Fitting a small binder to a bacterial universal stress protein

How does a small protein grip a surface that is part oily and part charged? This site on a bacterial universal stress protein mixes aromatic rings and leucines with histidines, arginines and glutamates, spread across helices and strands. A binder has to cover nonpolar surface without stranding polar groups. All structures and binding outcomes here are computational estimates, and none has been measured.

The target sequence: MKLLVAVDLSDSTEIIVKKVEEIAKPLSAKVWIIHNAVPEPDVLEFKADPQAAREALAKKFHQEHRQIQEIAERMRTAGLDTTALLVHGPTVETILEEVEKLEVDMIVVGTHGRSAVYQLIMGSVSEGILHKSQCPVLVIPTRDAC

The starting binder, our initial running best: MTKEELVDKAYDYLKEQGLRVYSDDYDEDNEKEITKEQAKEIIAKRGNVALFDKEEGILRDVTEEGIREIKIR

A model of the two together, with the target as the first chain:
């Protein structure tokens, strides 16, 4: 059984990972943890010094790679077969392409992204995945990220 | 292809281009080049290994499912 866990490296990530550890162990599941690294550079800084902007983006990619690998290592130490993927592109489309390529049996998402907006039921990424997914989607409540 | 053969493919490509090979998975500061054998040890333990040259601007994340090229510059 293969799970694909979409994380945004926010405070809500801990809640999602903890729940996945509880669910994946009884299933003997292979876990893929995915983060879409789509930086939004400051347009004025990018136009003013494109080389400095590209270097800042590369540094951010390396930082996020380390973060997602630390999460995967935690899960491997807990006894889960876990591989971390850092991807780049339109978030919903890129995640669904990986679900197909990896032959994922279930997607795991949180209810909220990096913003804790209590008036919203679902983040735009999680909502997009729910509408377009061809496989089961497990939604983990993350409103209280601590 | 096995994940070891995929590491060979990605690593050999970088060397054929005259590039240096680094990995955050091996040396967080990217001061030491990773060897092919060290990359194979990492993918065996972690399920992936991400390889790059500092100037090329492309990170190659190797898994059992293939090589993902990620533009980082």
């Amino acid at each position: 059984m293969k799970l694909l866990v979409a994380v945004d490296l926010s405070d809500s990530t801990e809640i999602i990972v903890k729940k996945v550890e509880e669910i994946a162990k009884p299933l003997s599941a292979k876990v893929w943890i995915i983060h879409n690294a789509v930086p939004e550079p400051d347009v004025l800084e990018f136009k003013a010094d494109p080389q400095a902007a590209r270097e800042a983006l590369a540094k951010k990619f390396h930082q996020e790679h380390r973060q997602i690998q630390e999460i995967a290592e935690r899960m491997r130490t807990a006894g889960l077969d876990t591989t971390a993927l850092l991807v780049h592109g339109p978030t919903v489309e890129t995640i669904l392409e990986e679900v197909e390529k990896l032959e994922v049996d279930m997607i795991v998402v949180g209810t909220h992204g990096r913003s804790a907006v209590y008036q919203l039921i679902m983040g735009s990424v999680s909502e997009g995945i729910l509408h377009k997914s061809q496989c089961p989607v497990l939604v983990i409540p993350t409103r209280d990220a601590c | 292809m096995t994940k070891e053969e995929l590491v060979d493919k990605a690593y050999d490509y970088l060397k054929e281009q005259g590039l240096r090979v680094y990995s955050d998975d091996y040396d967080e500061d990217n001061e030491k080049e990773i060897t092919k054998e060290q990359a194979k040890e990492i993918i065996a333990k972690r399920g992936n290994v991400a390889l790059f040259d500092k100037e090329e601007g492309i990170l190659r994340d190797v898994t059992e499912e293939g090589i993902r090229e990620i533009k980082i510059r």

Binder Arg68, on a strand, rests against target Leu85 and forms a salt bridge with Glu98, near the like charge of Lys101. What does the swap Arg68Thr do? Computed binding goes down sharply, and no reliable pose emerges. Threonine, short and neutral, probably cannot replace either the packing or the charge pair.

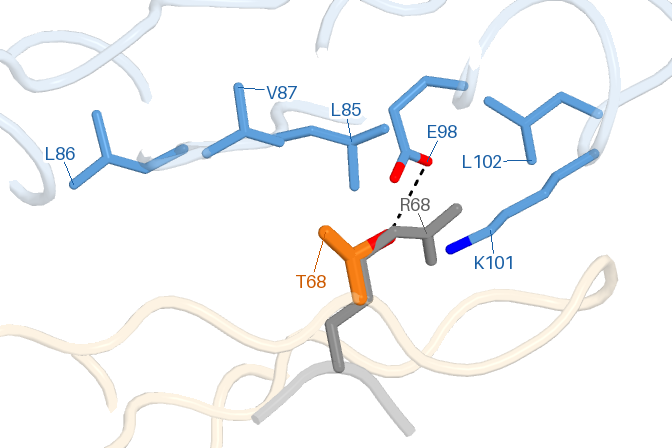
Arg68Thr, with the old side chain gray, the new one orange and target residues, including Leu85, Glu98 and Lys101, blue. The close-ups each come from a single predicted structure, whose polar contacts are dashed; some don't hold up in repeat predictions, and the text doesn't count them.

What about Gly47Ser, at a binder loop residue that only grazes target Thr83? The modelled interface deteriorates greatly, leaving the binder's placement uncertain. So faint a contact explains little, but the loop may need a backbone shape that glycine adopts more easily.

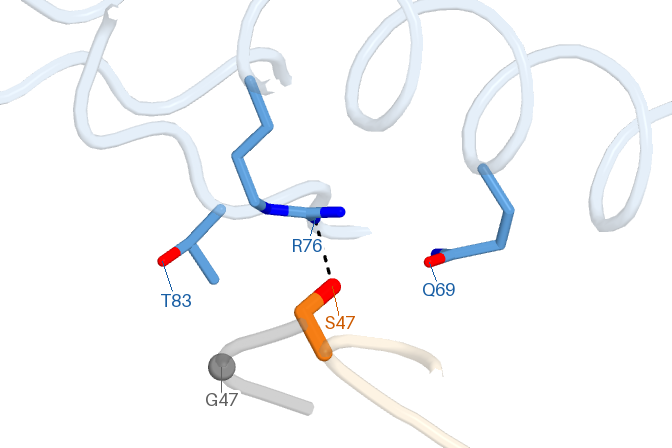
Gly47Ser beside target Gln69, Arg76 and Thr83.

Can lysine take over the binder's contacts with target Leu85 and Glu98, in Arg68Lys? Computed binding goes down, with no dependable pose. The positive charge remains, so the reach and broad hydrogen-bonding tip of arginine seem to matter too.

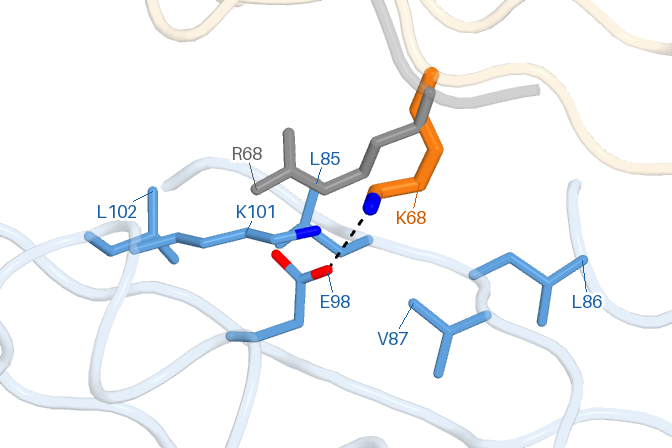
Arg68Lys with target Leu85, Glu98 and Lys101.

Binder Arg46, in a helix, lies against target Arg76 despite their like charges and makes a backbone hydrogen bond with it. How does Arg46Ile fare? The modelled interface deteriorates, and the pose becomes doubtful. Any relief from repulsion may be outweighed by losing the long side chain's packing.

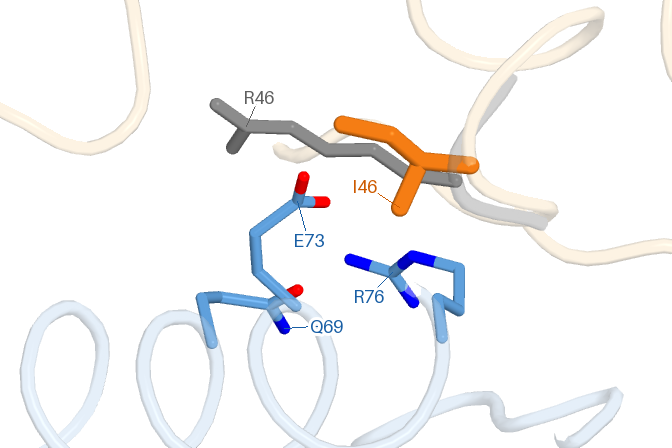
Arg46Ile near target Gln69, Glu73 and Arg76.

Binder Glu56 sits in a loop with no lasting target contact. What follows from Glu56Phe? Computed binding goes up, and this candidate becomes the running best. The new ring has no steady partner either, although binder Ile70 now also meets target His88. The benefit may be indirect, through a shift in how the binder sits.

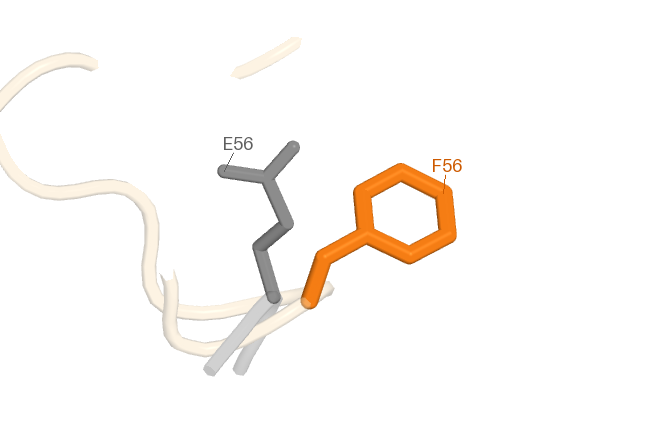
Glu56Phe, with no target residue near enough to draw.

Binder Phe52 leans from its strand onto target His62. What happens with Phe52Leu? The modelled interface deteriorates badly, and no convincing pose is found. Leucine is still hydrophobic, but a flat aromatic face probably suits the histidine ring better.

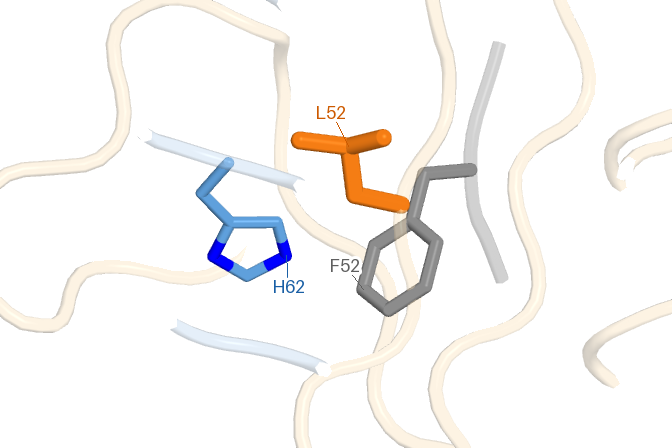
Phe52Leu next to target His62.

Does branching matter in Ile70Leu, where the binder's strand meets target Phe61, Leu86, Val87 and His88? Computed binding goes down steeply, without a trustworthy pose. The side chains are equal in size, so the likely causes are shape and isoleucine's greater preference for strands.

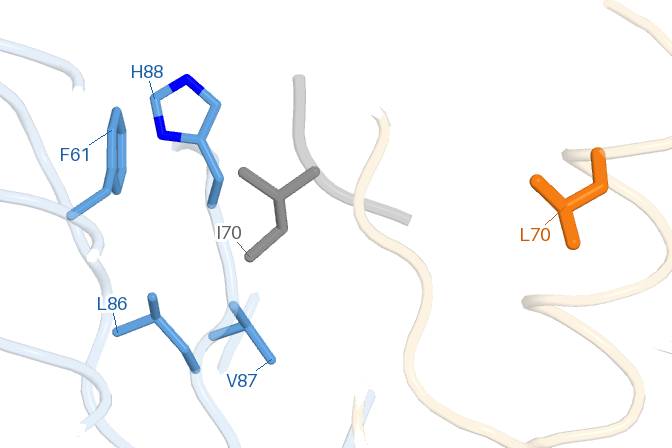
Ile70Leu, overlaid on the earlier design's pose, with target Phe61, Leu86, Val87 and His88.

In the running best, binder loop residue Asn48 rests on target Thr83. What comes of Asn48Asp? The modelled interface deteriorates severely, and the pose is unresolved. Aspartate keeps the shape but trades a hydrogen-bond donor for a charge, which this spot may accommodate poorly.

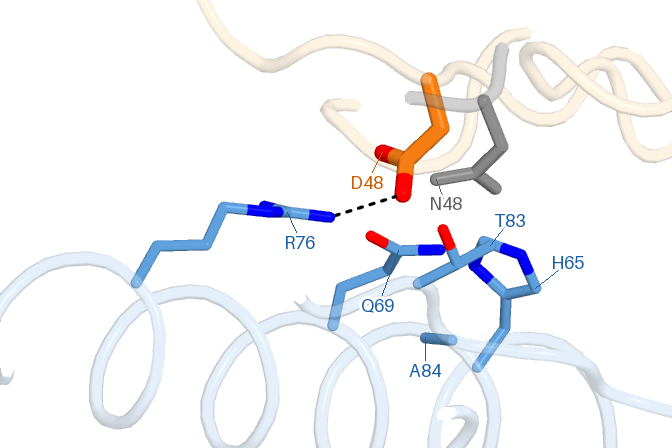
Asn48Asp with target Gln69, Arg76, Thr83 and Ala84.

The binder ends in Arg73, which touches target Ala58. Where does Arg73Ile lead? Computed binding goes down. Isoleucine lies against target Arg54 instead, and binder Tyr26 gains a backbone hydrogen bond with target Arg66. However, binder Asp24 and Asp25 lose their hydrogen bonds to target His62 and His65, respectively, which may be the greater cost.

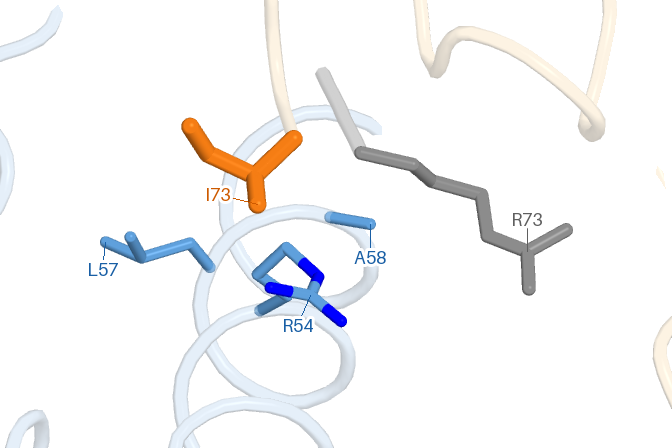
Arg73Ile beside target Arg54, Leu57 and Ala58.

Binder Tyr26, in a loop, makes no steady target contact in the running best. What does Tyr26His bring? The modelled interface improves greatly, and the swap is carried forward. Histidine also stays clear of the target, but binder Asp24 gains a salt bridge with target Arg66, and binder Phe56 settles against target Phe61 and His62. Some contacts lapse, including binder Asp25's hydrogen bond to target His65 and binder Arg46's packing on target Arg76. The smaller ring may let the loops seat differently.

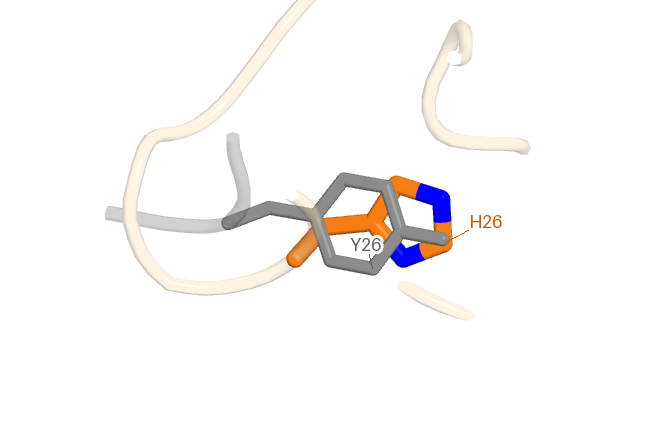
Tyr26His, with no target residue within drawing range.

Binder loop residue Glu65 lies against target Trp32 and Leu102. What is the effect of Glu65Gln? Computed binding goes down a long way. Glutamine keeps that packing and binder Asp24 gains contact with target His65, but binder Leu59 leaves target Leu86, and binder Asp61 loses its hydrogen bond to target His65. The negative charge may help position the binder, perhaps by attracting target Lys101.

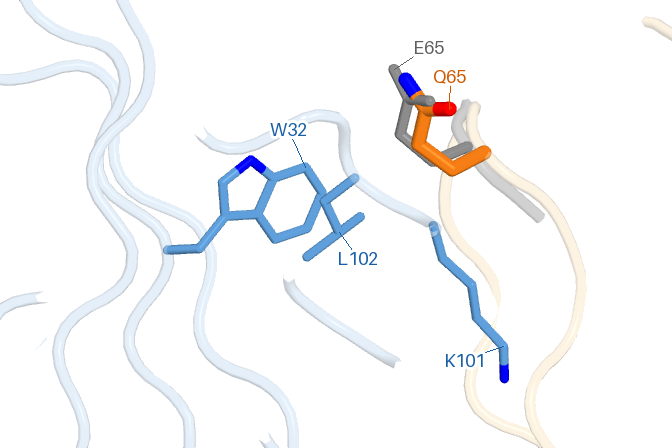
Glu65Gln with target Trp32, Lys101 and Leu102.

From its strand, binder Asp61 hydrogen-bonds to target His65 and touches Leu85. How does Asp61Tyr turn out? The modelled interface deteriorates heavily, with no credible pose. A bulky ring probably crowds a space where the short carboxylate reaches its partner.

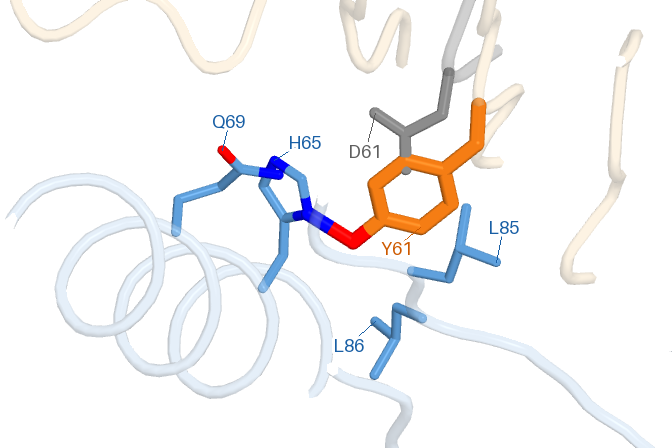
Asp61Tyr among target His65, Gln69, Leu85 and Leu86.

Binder Arg68 still packs against target Leu85 and pairs with Glu98. What about Arg68Met? Computed binding goes down sharply, and the pose is again uncertain. Methionine offers length without charge. Since both neutral replacements cost more than lysine, the salt bridge appears important.

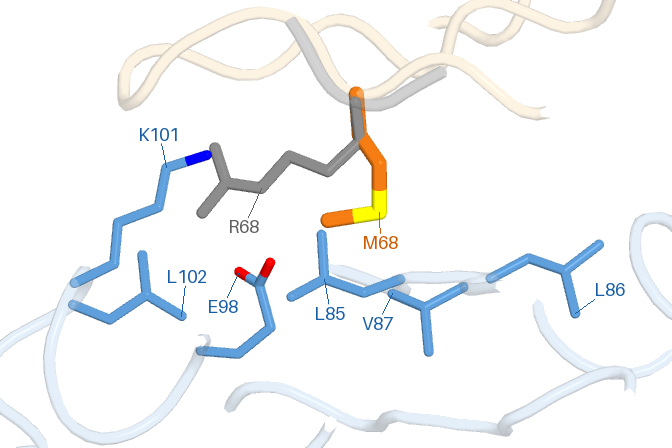
Arg68Met alongside target Leu85, Glu98 and Lys101.

Binder loop residue Asp24 touches and hydrogen-bonds to target His62 while pairing with Arg66. What does an extra carbon do in Asp24Glu? The modelled interface deteriorates markedly. Glutamate keeps the His62 contacts but loses the salt bridge. Binder Ala50 gains packing on target His65, while binder Phe56 and Leu59 lose theirs, and Leu59 also leaves target Leu86. The longer side chain likely nudges the binder out of place.

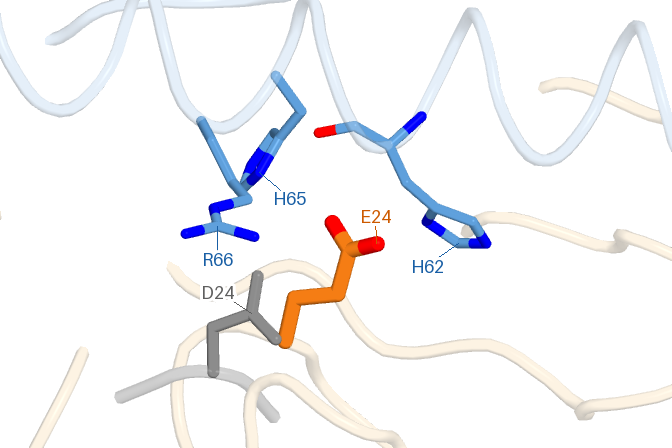
Asp24Glu with target His62, His65 and Arg66.

Binder Asn48 now only brushes target Gln69 and Arg76. What results from Asn48His? Computed binding goes down greatly, and no firm pose appears. These faint contacts do not explain it. Taken with the aspartate candidate, the result suggests that the loop needs a small, neutral amide.

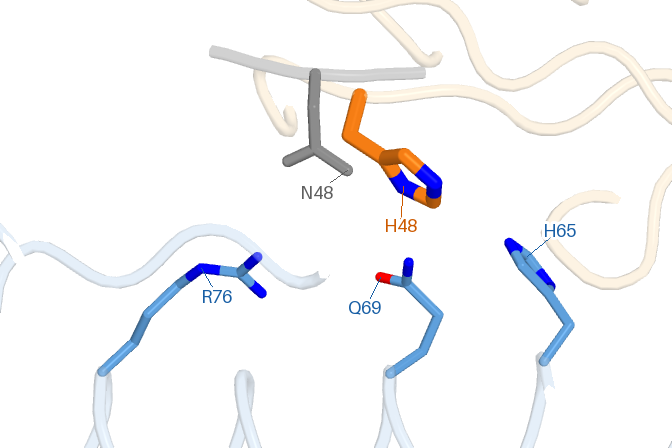
Asn48His near target His65, Gln69 and Arg76.

Binder Phe56 currently nestles against target Phe61, His62 and His65. What does Phe56Leu do there? The modelled interface deteriorates drastically. Leucine finds no steady contact, binder Leu59 parts from target His65 and Leu86, and binder Asp61 loses its hydrogen bond. New packing by binder Asp24 on target His65 and binder Arg46 on target Arg76 does not compensate. Spanning this cluster of rings seems to take a broad aromatic side chain.

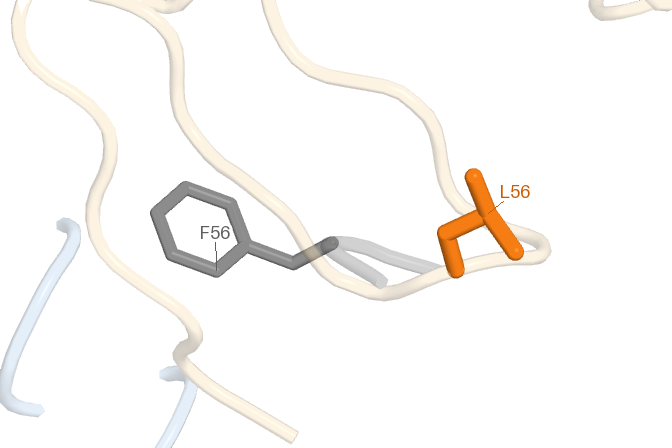
Phe56Leu, with the old binder overlaid on the new pose and no target residue close enough to draw.

Binder Ala50, on a strand, only skims target His65. What changes with Ala50Ser? Computed binding goes up, making this candidate the running best. Serine hydrogen-bonds to that histidine, and binder Arg46 regains its packing on target Arg76. A hydroxyl probably helps by supplying a polar partner with little added bulk.

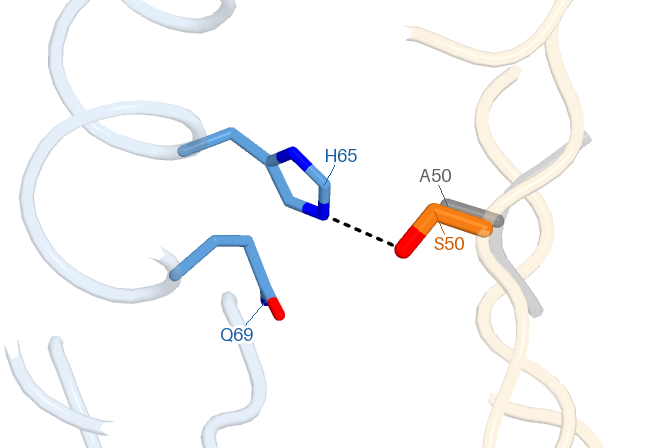
Ala50Ser beside target His65 and Gln69.

The best design overall carries Tyr26His/Ala50Ser/Glu56Phe. Its modelled interface is confidently placed and greatly improved over the start.

Its sequence: MTKEELVDKAYDYLKEQGLRVYSDDHDEDNEKEITKEQAKEIIAKRGNVSLFDKEFGILRDVTEEGIREIKIR

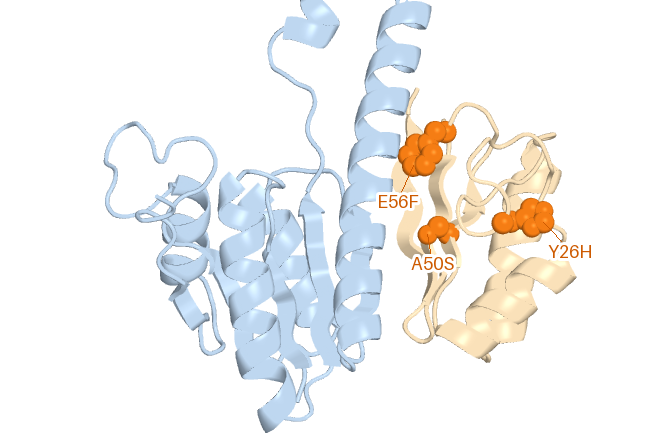
The whole final complex, with the target pale blue, the binder pale orange and the side chains that differ from the start as orange spheres.

So what does this target want? Around its Phe61, His62 and His65, the predictions favor aromatic rings at binder positions 52 and 56, together with short polar partners: binder Asp24 for target His62 and Arg66, and binder Ser50 and Asp61 for target His65. Along the target's strand, they favor binder Ile70 against Leu86 and Val87, and binder Arg68 lying across Leu85 to reach Glu98. Binder Glu65 does better than its neutral amide beside target Trp32 and Leu102. Binder Leu59, Thr63 and Ile72 add packing, though no swap tests them.

The predictions also favor keeping binder Arg46, Gly47, Asn48 and Arg73, and using histidine at position 26, away from direct contact. They argue against trading the binder's interface phenylalanines for leucine, neutralizing positions 65 or 68, or enlarging the aspartates at 24 and 61. Even a swap that preserves charge or size can sharply lower computed binding here.